# Redesigning a minibinder for a DUF86 protein

The target was a DUF86 domain-containing protein from Thermococcaceae.

Target sequence: MIALVEESLRLIEKNFPETFEEFKSLGLAKDGMYKRLEFSIQLLLDELSKIRKDLSEEPVFSYGDIIKELHEKGVLSDDAKEKVDFLIQLREILIYNYDLLSDEIAFRNMKEYINTIREVLSAVTTYLEETK

Starting binder: MMSGYELLDEFLTLAWRKAGASLEEGREVIRRTANRIVEKFGEERVERVLRGAASPEDLARRLTKLLEAVGAAAQYAPQIKAAAKELWRRLKEE

Predicted complex (target, then binder):
């Protein structure tokens, strides 16, 4: 999980152009960067689902409910919950509402998206190390 | 008086500008987003919901909920509060 998330983020950063005009002209490579964001978020959510499953036998049917429970049980801080809630919303536009996604806003916010993913990754990693 | 669509368009335009993005590139995305919200909830209902906000913070919360309903909230998250405050000011000047 950790290595795959970091690999995906580094692929985005390595190939991220300096200007929006370059970003706009990337074609399928731009779609690949968006897919790497979505994949990274999915891996984090899958890990959080596994953590929740270790704490509860009851089924849940949404990531929102998983994150709420992990926050209530003290697994996620207020700050971590806020960041994961944001990433769930980002994943929604990347998967289900791609035609509403602004390439220019994504270009300007890409560092923030990557940093948010890394901060959540750090929180998850710290939790797993402390609960070994 | 701005309609529900016009309120959404004004807000999204403000958020787009605050994100540093070109309106020339954004007009179609803004239109699609506003239309999808209006199609889902009805233009008159959107207008009533937004005009019924008790504060700039409540307006931001209501705008966030509308954007979440069409899966578009994340990309405006950094700008929602500032853009809603500006829209609030414009509403109070009508």

All structures and outcomes here were predicted by computer, and none was measured in an experiment.

## Helix 5 and the contacts around it

The first trial put isoleucine in place of the binder's Gly20 and glycine in place of its Ala77. Gly20, in a loop, had hydrogen-bonded through its backbone to the target's Arg108, while Ala77 on helix 5 rested against target Phe86. Computed against the starting design, the pair was negative for binding. Ile20 touched target Glu104, Ile105 and Arg108, but its neighbors lost their hold on Glu104 and Ile105, and Gly77 left Phe86. A branched side chain may have distorted the loop. The start remained the parent, the best design so far.

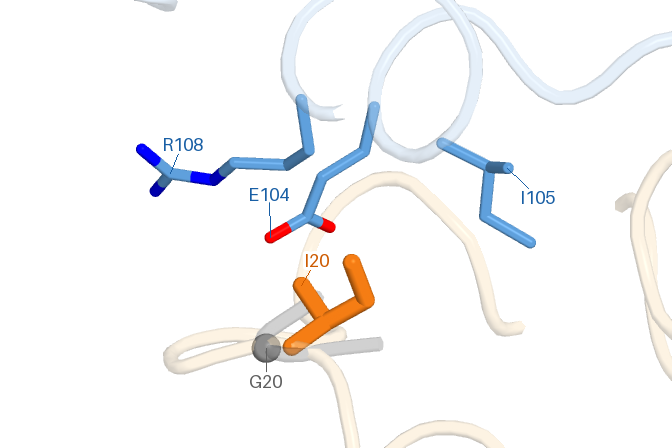
Isoleucine (orange) in place of Gly20 (gray), with target Glu104, Ile105 and Arg108 in blue. Dashes in these pictures mark polar contacts in a single prediction; a bond that most other predictions lack is treated as absent in the text.

Next came isoleucine in place of Thr33, which grazed target Leu100 from helix 2, and valine in place of Ala77, beside target Phe86. Checked in silico, this looked like a major downgrade. No reliable bound structure emerged, so contacts could not explain the loss.

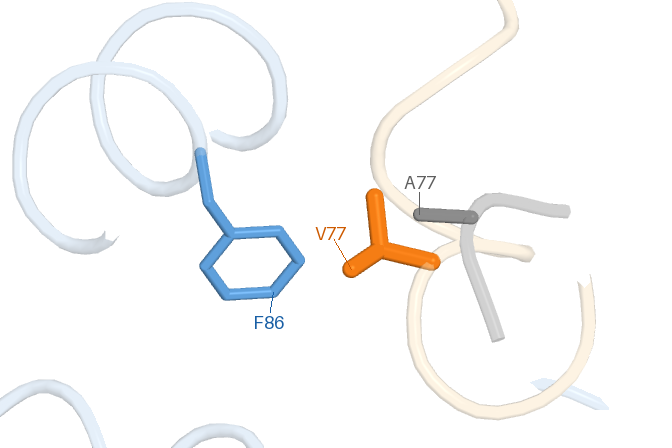
Valine in place of Ala77, with target Phe86.

Another trial put threonine in place of Val29, which met target Leu100 from helix 2, and glutamate in place of Ala74, tucked against target Phe86, Gln89 and Leu90 from helix 5. The binder with both was a far weaker predicted hit than the parent, and its placement was uncertain. Each change brought polarity to a largely greasy contact, where shedding water would probably be costly.

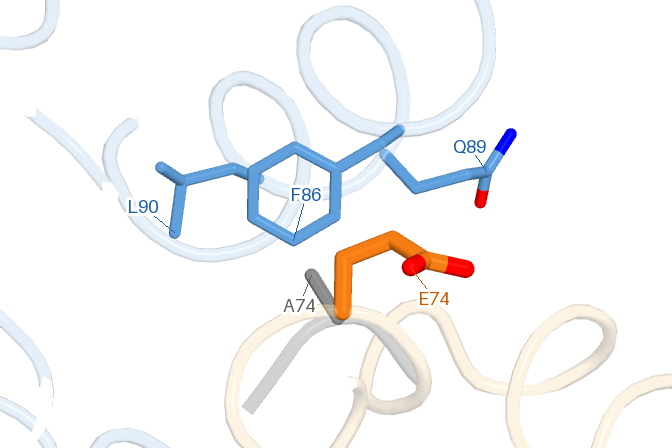
Glutamate in place of Ala74, with target Phe86, Gln89 and Leu90.

Threonine in place of Val70 was paired with methionine in place of Gln75. Val70, on helix 4, had touched target Leu100 and bonded through its backbone to target Asn97. Gln75, on helix 5, had lain against the target's Ile93 and Leu101 and hydrogen-bonded to its backbone at Leu100 and Ser102. Computed against the parent, the pair was strongly negative for binding and gave no trustworthy complex. Methionine cannot reproduce glutamine's side-chain hydrogen bonds, which was one plausible cause.

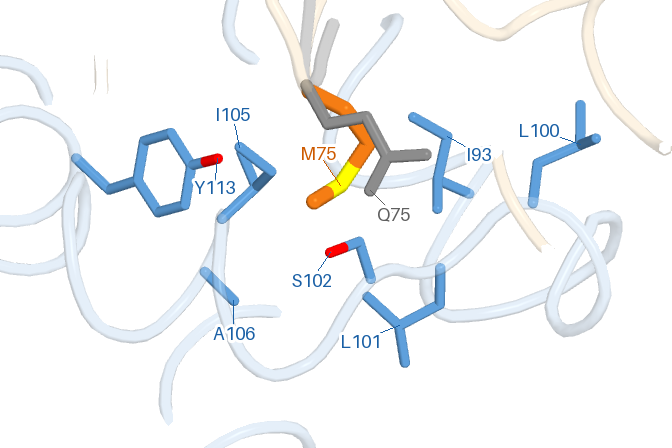
Methionine in place of Gln75, with target residues including Ile93, Leu100, Leu101 and Ser102.

## The charged contacts of helix 2

The next changes were aspartate in place of Glu25 and proline in place of Glu68. Glu25 had leaned on target Phe20 and formed a salt bridge with target Lys24, while Glu68 touched target Gln89. Checked in silico, they looked like a large downgrade. The shorter Asp25 lost the bridge and sat near the like charge of target Glu104. Pro68 still met Gln89 but may have strained helix 4, so either change could have been responsible.

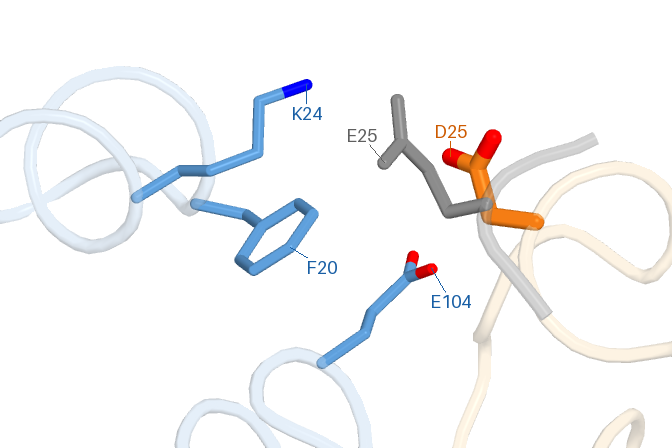
Aspartate in place of Glu25, with target Phe20, Lys24 and Glu104.

Tryptophan in place of Glu25, the partner of target Lys24, came with methionine in place of Arg32, which had hydrogen-bonded to the backbone of target Asp99. This binder was a much weaker predicted hit than the parent and could not be positioned reliably. Neither hydrophobic replacement was likely to recreate the original polar link.

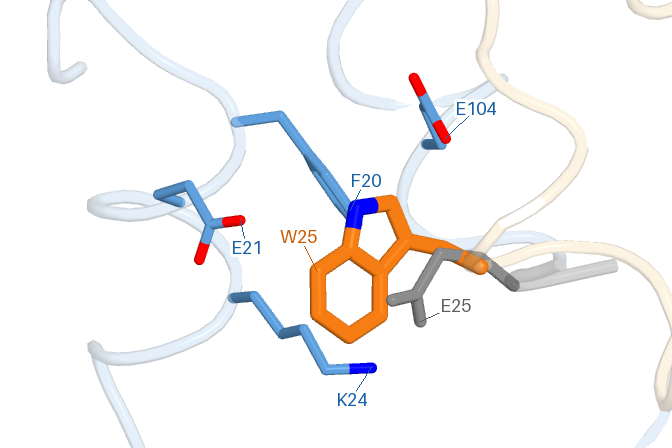
Tryptophan in place of Glu25, with target Phe20, Glu21, Lys24 and Glu104.

## Helix 1 and the outer surface

Tyrosine in place of Trp16 was tried with glutamate in place of Arg45. Trp16 had rested on target Ser102 and Ile105 from helix 1, whereas Arg45 on helix 3 had no lasting target contact. Computed against the parent, the pair was strongly positive for binding, and both changes were carried forward. Tyr16 kept the old packing and added a hydrogen bond to Ser102. Nearby, binder Glu25 settled against target Lys24 and binder Val29 against Ser102, although binder Ala77 eased off target Phe86. The smaller ring may have allowed closer seating, but Glu45, still outside the interface, could also have contributed.

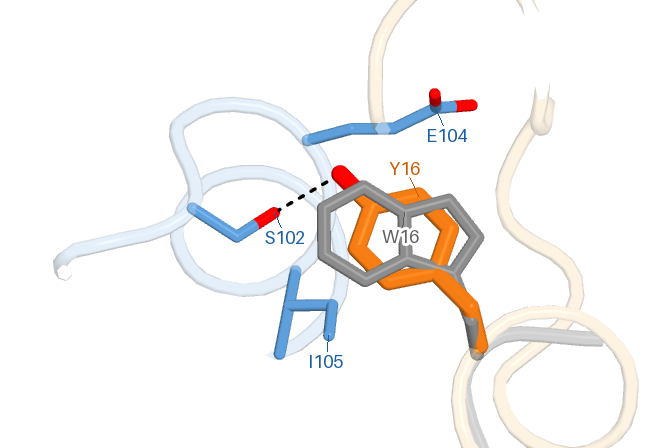
Tyrosine in place of Trp16, with target Ser102, Glu104 and Ile105.

On helix 4, glutamate went in place of Arg62 and arginine in place of Thr64, neither of which had steadily touched the target. Checked in silico, this looked like an upgrade, and it became the parent. The new residues made no steady contacts either, so the interface did not explain the gain.

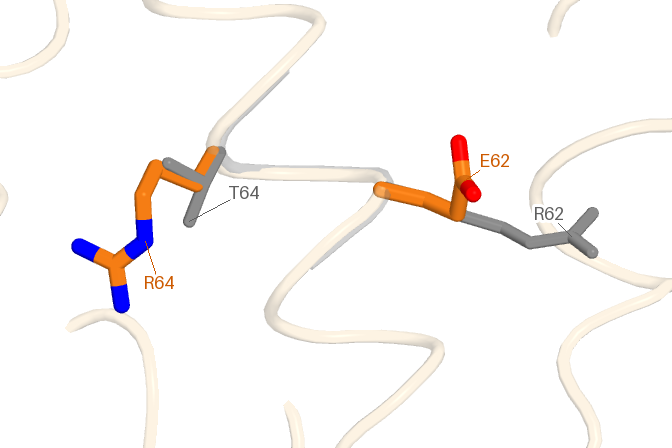
Glutamate in place of Arg62 and arginine in place of Thr64, with no target residue close enough to draw.

Lysine in place of Glu10, off the interface on helix 1, accompanied phenylalanine in place of Tyr16, whose ring met target Ser102 and Ile105. The resulting binder was a comparable predicted hit to the parent, which was retained. Phe16 preserved the packing without the hydrogen bond to Ser102, and binder Val29 reached target Leu101. Ring fit therefore seemed more important than the hydroxyl, unless Lys10 masked a loss.

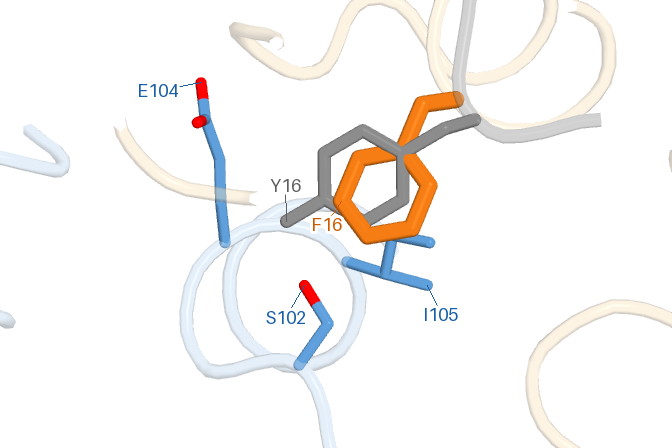
Phenylalanine in place of Tyr16, with target Ser102, Glu104 and Ile105.

Arginine in place of Lys40 altered a helix 2 position with no regular target partner. Computed against the parent, it was flat for binding and was not kept. Arg40 conserved the charge and stayed off the interface, while binder Val70 slipped from target Leu100 at little apparent cost.

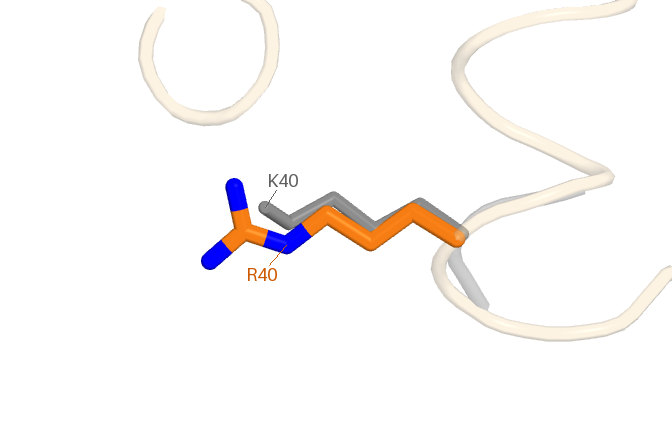
Arginine in place of Lys40, with no target residue near enough to show.

## The first loop and the face of helix 5

Glycine in place of Ser22 came with threonine in place of Ala77. Ser22 had bonded to target Glu104 through the loop backbone, and Ala77 now only brushed target Phe86. Checked in silico, the pair looked like a downgrade. Gly22 kept its bond and Thr77 pressed against Phe86, but the binder lost contacts from Tyr16, Ala19 and Val70 to target Ser102, Ile105 and Asn97, respectively. A looser loop or the added bulk may have shifted it.

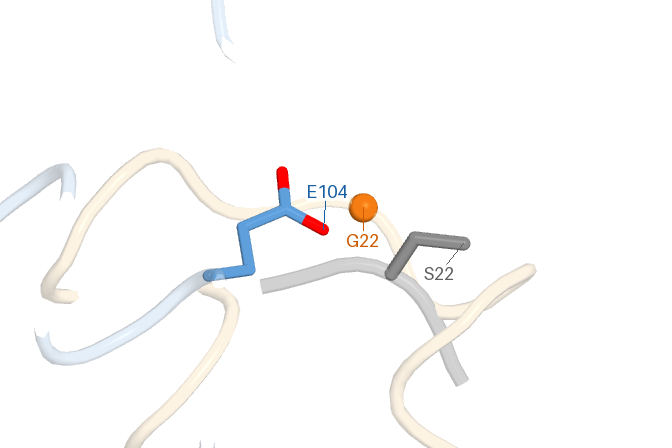
Glycine in place of Ser22, with target Glu104.

Alanine in place of Glu25 was combined with methionine in place of Gln75. The old side chains had supplied the salt bridge to target Lys24 and the hydrogen bonds to the backbone of target Leu100 and Ser102. This binder was a far weaker predicted hit than the parent. Those links vanished, and Met75 lay among target Ile93, Leu101, Ser102 and Ile105, its own backbone bonding to target Asn109 and Tyr113. The new contacts apparently could not replace the old ones.

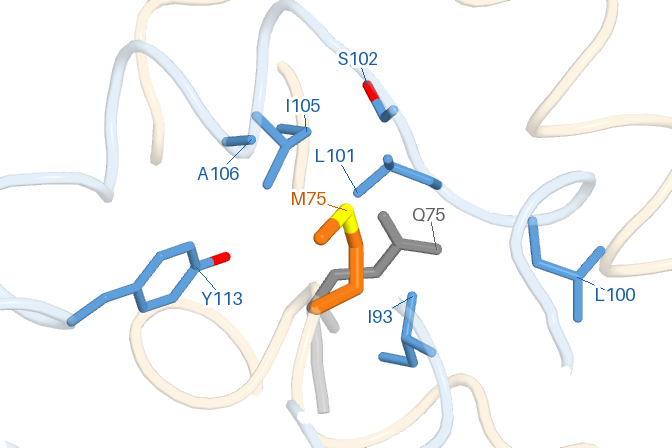
Methionine in place of Gln75, with target residues including Ile93, Leu101, Ile105 and Tyr113.

Leucine in place of Gln75, with its bonds to the target backbone, was then paired with glutamate in place of Val29, which had touched target Leu100 and Ser102. Computed against the parent, this was sharply negative for binding. Leu75 contacted target Leu101, Ser102, Ile105 and Ala106 without glutamine's bonds, and Glu29 let go of Leu100. Either loss could have mattered.

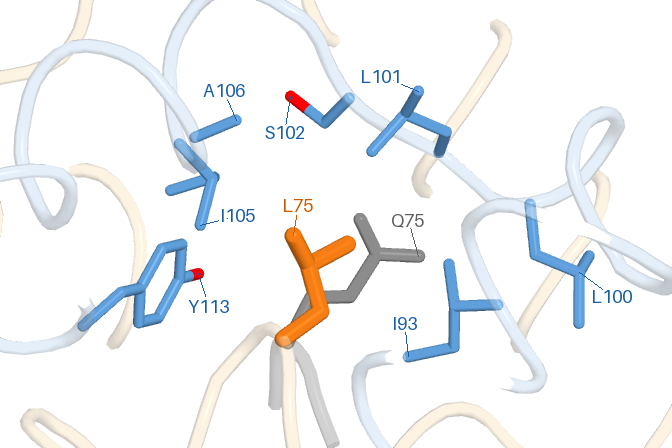
Leucine in place of Gln75, with target residues including Leu101, Ser102, Ile105 and Ala106.

Phenylalanine in place of the same Gln75 came with serine in place of Arg31, a helix 2 residue without a stable target contact. Checked in silico, this looked like a severe downgrade. Phe75 packed broadly, including against target Ile93, Ile105 and Tyr113, but binder Tyr16, Ala19 and Val70 lost contacts. Ser31 remained off the interface. Although Gln75 was never changed alone, these trials together suggested that greasy contact was a poor substitute for an amide that satisfied the target loop's backbone.

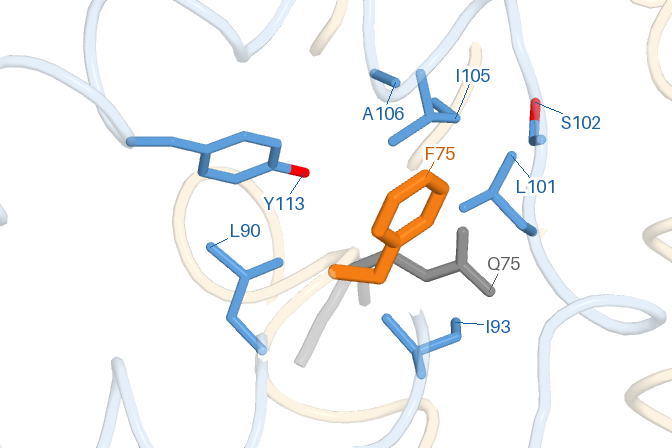
Phenylalanine in place of Gln75, with target residues including Leu90, Ile93, Ile105 and Tyr113.

## Around the target's Leu100 and Asn109

Methionine went in place of both Thr33, which skimmed target Leu100, and Ala72, which sat against it from helix 5. The binder with both was a much weaker predicted hit than the parent. Each methionine touched Leu100, and Met72 also reached target Ile93 and Asn97. However, binder Glu68 lost a hydrogen bond to target Gln89, and binder Ala19 and Val70 lost packing. The long side chains may have crowded an already filled space.

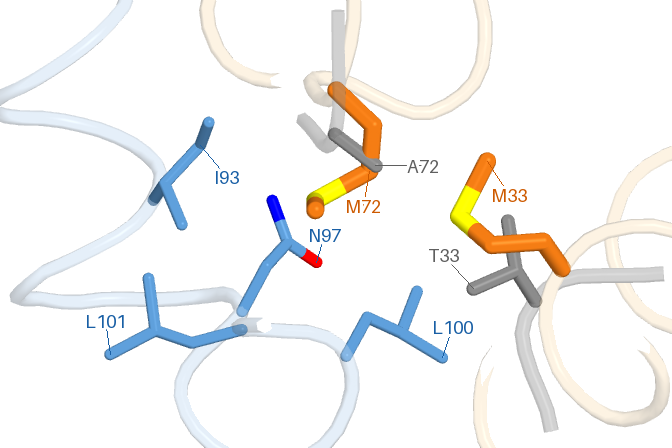
Methionines in place of Ala72 and Thr33, with target Ile93, Asn97, Leu100 and Leu101.

Tyrosine in place of Gln79 changed a loop residue just past helix 5 that had no persistent target contact. Computed against the parent, it was positive for binding and was carried forward. Tyr79 hydrogen-bonded to target Asn109 while the other contacts held. This change stood alone and so earned the credit, probably because the rigid ring held its hydroxyl within reach of a new partner.

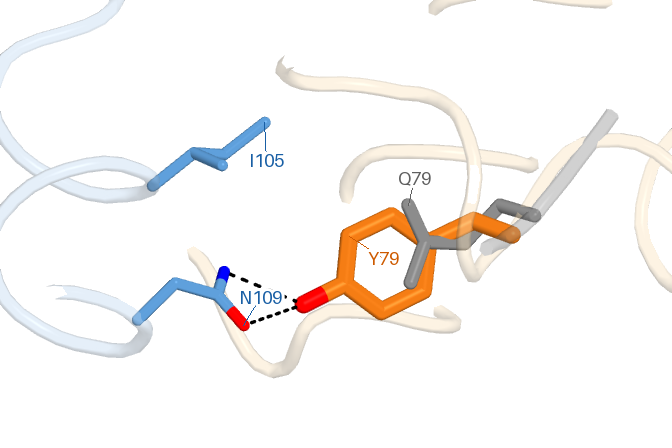
Tyrosine in place of Gln79, with target Ile105 and Asn109.

Tyrosine in place of Val29 enlarged the helix 2 side chain lying on target Leu100 and Ser102. Checked in silico, it looked like a downgrade. Tyr29 touched target Leu101 and Ser102 and hydrogen-bonded to target Asp103, but both it and binder Ala72 lost Leu100, while binder Ala19 lost target Ile105. The ring was probably too large to preserve the surrounding fit.

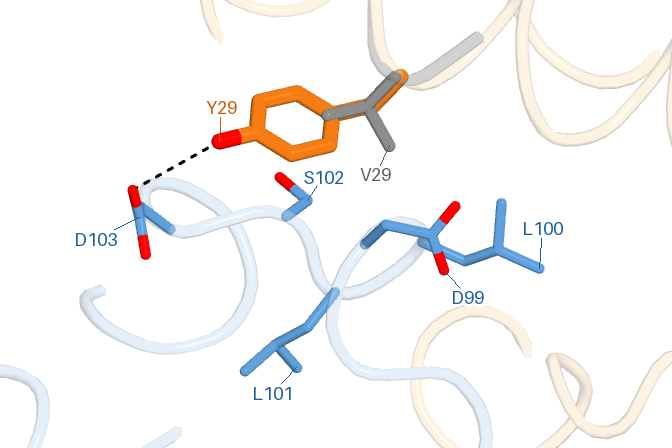
Tyrosine in place of Val29, with target Asp99, Leu100, Leu101, Ser102 and Asp103.

## The whole interface

The best design carried tyrosine in place of Trp16, glutamate in place of Arg45 and Arg62, arginine in place of Thr64, and tyrosine in place of Gln79. It was predicted to bind far better than the start, with a confidently modelled interface.

Final binder: MMSGYELLDEFLTLAYRKAGASLEEGREVIRRTANRIVEKFGEEEVERVLRGAASPEDLARELRKLLEAVGAAAQYAPYIKAAAKELWRRLKEE

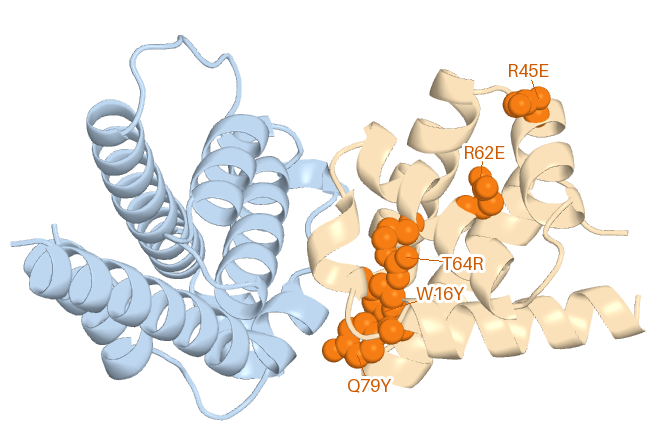
The final complex, with the target in pale blue, the binder in pale orange and side chains that differ from the start as orange spheres.

The predictions favored a binder that fitted closely around the target's stretch from Asp99 to Ile105. On the binder's polar side, that meant Gln75 bonding to the target backbone, Glu25 reaching target Lys24, and Tyr79 meeting target Asn109. Binder Arg32 and Arg36 held target Asp99, though neither was tested in isolation.

For packing, the predictions favored a single aromatic ring at binder position 16, compact valine at 29, and small alanines at 72 and 74 against target Leu100 and the Phe86 patch. They also favored leaving binder Ala77 and the Gly20 to Ser22 loop alone, the latter bonding through its backbone to target Arg108 and Glu104. Most of these preferences were inferred from paired changes.

The changes to avoid, by these models, were hydrophobic replacements for binder Gln75, loss of the salt bridge at 25, charge at 29 or 74, and extra bulk around target Leu100. New contacts tended to accompany better predicted binding only when they left the existing fit largely intact.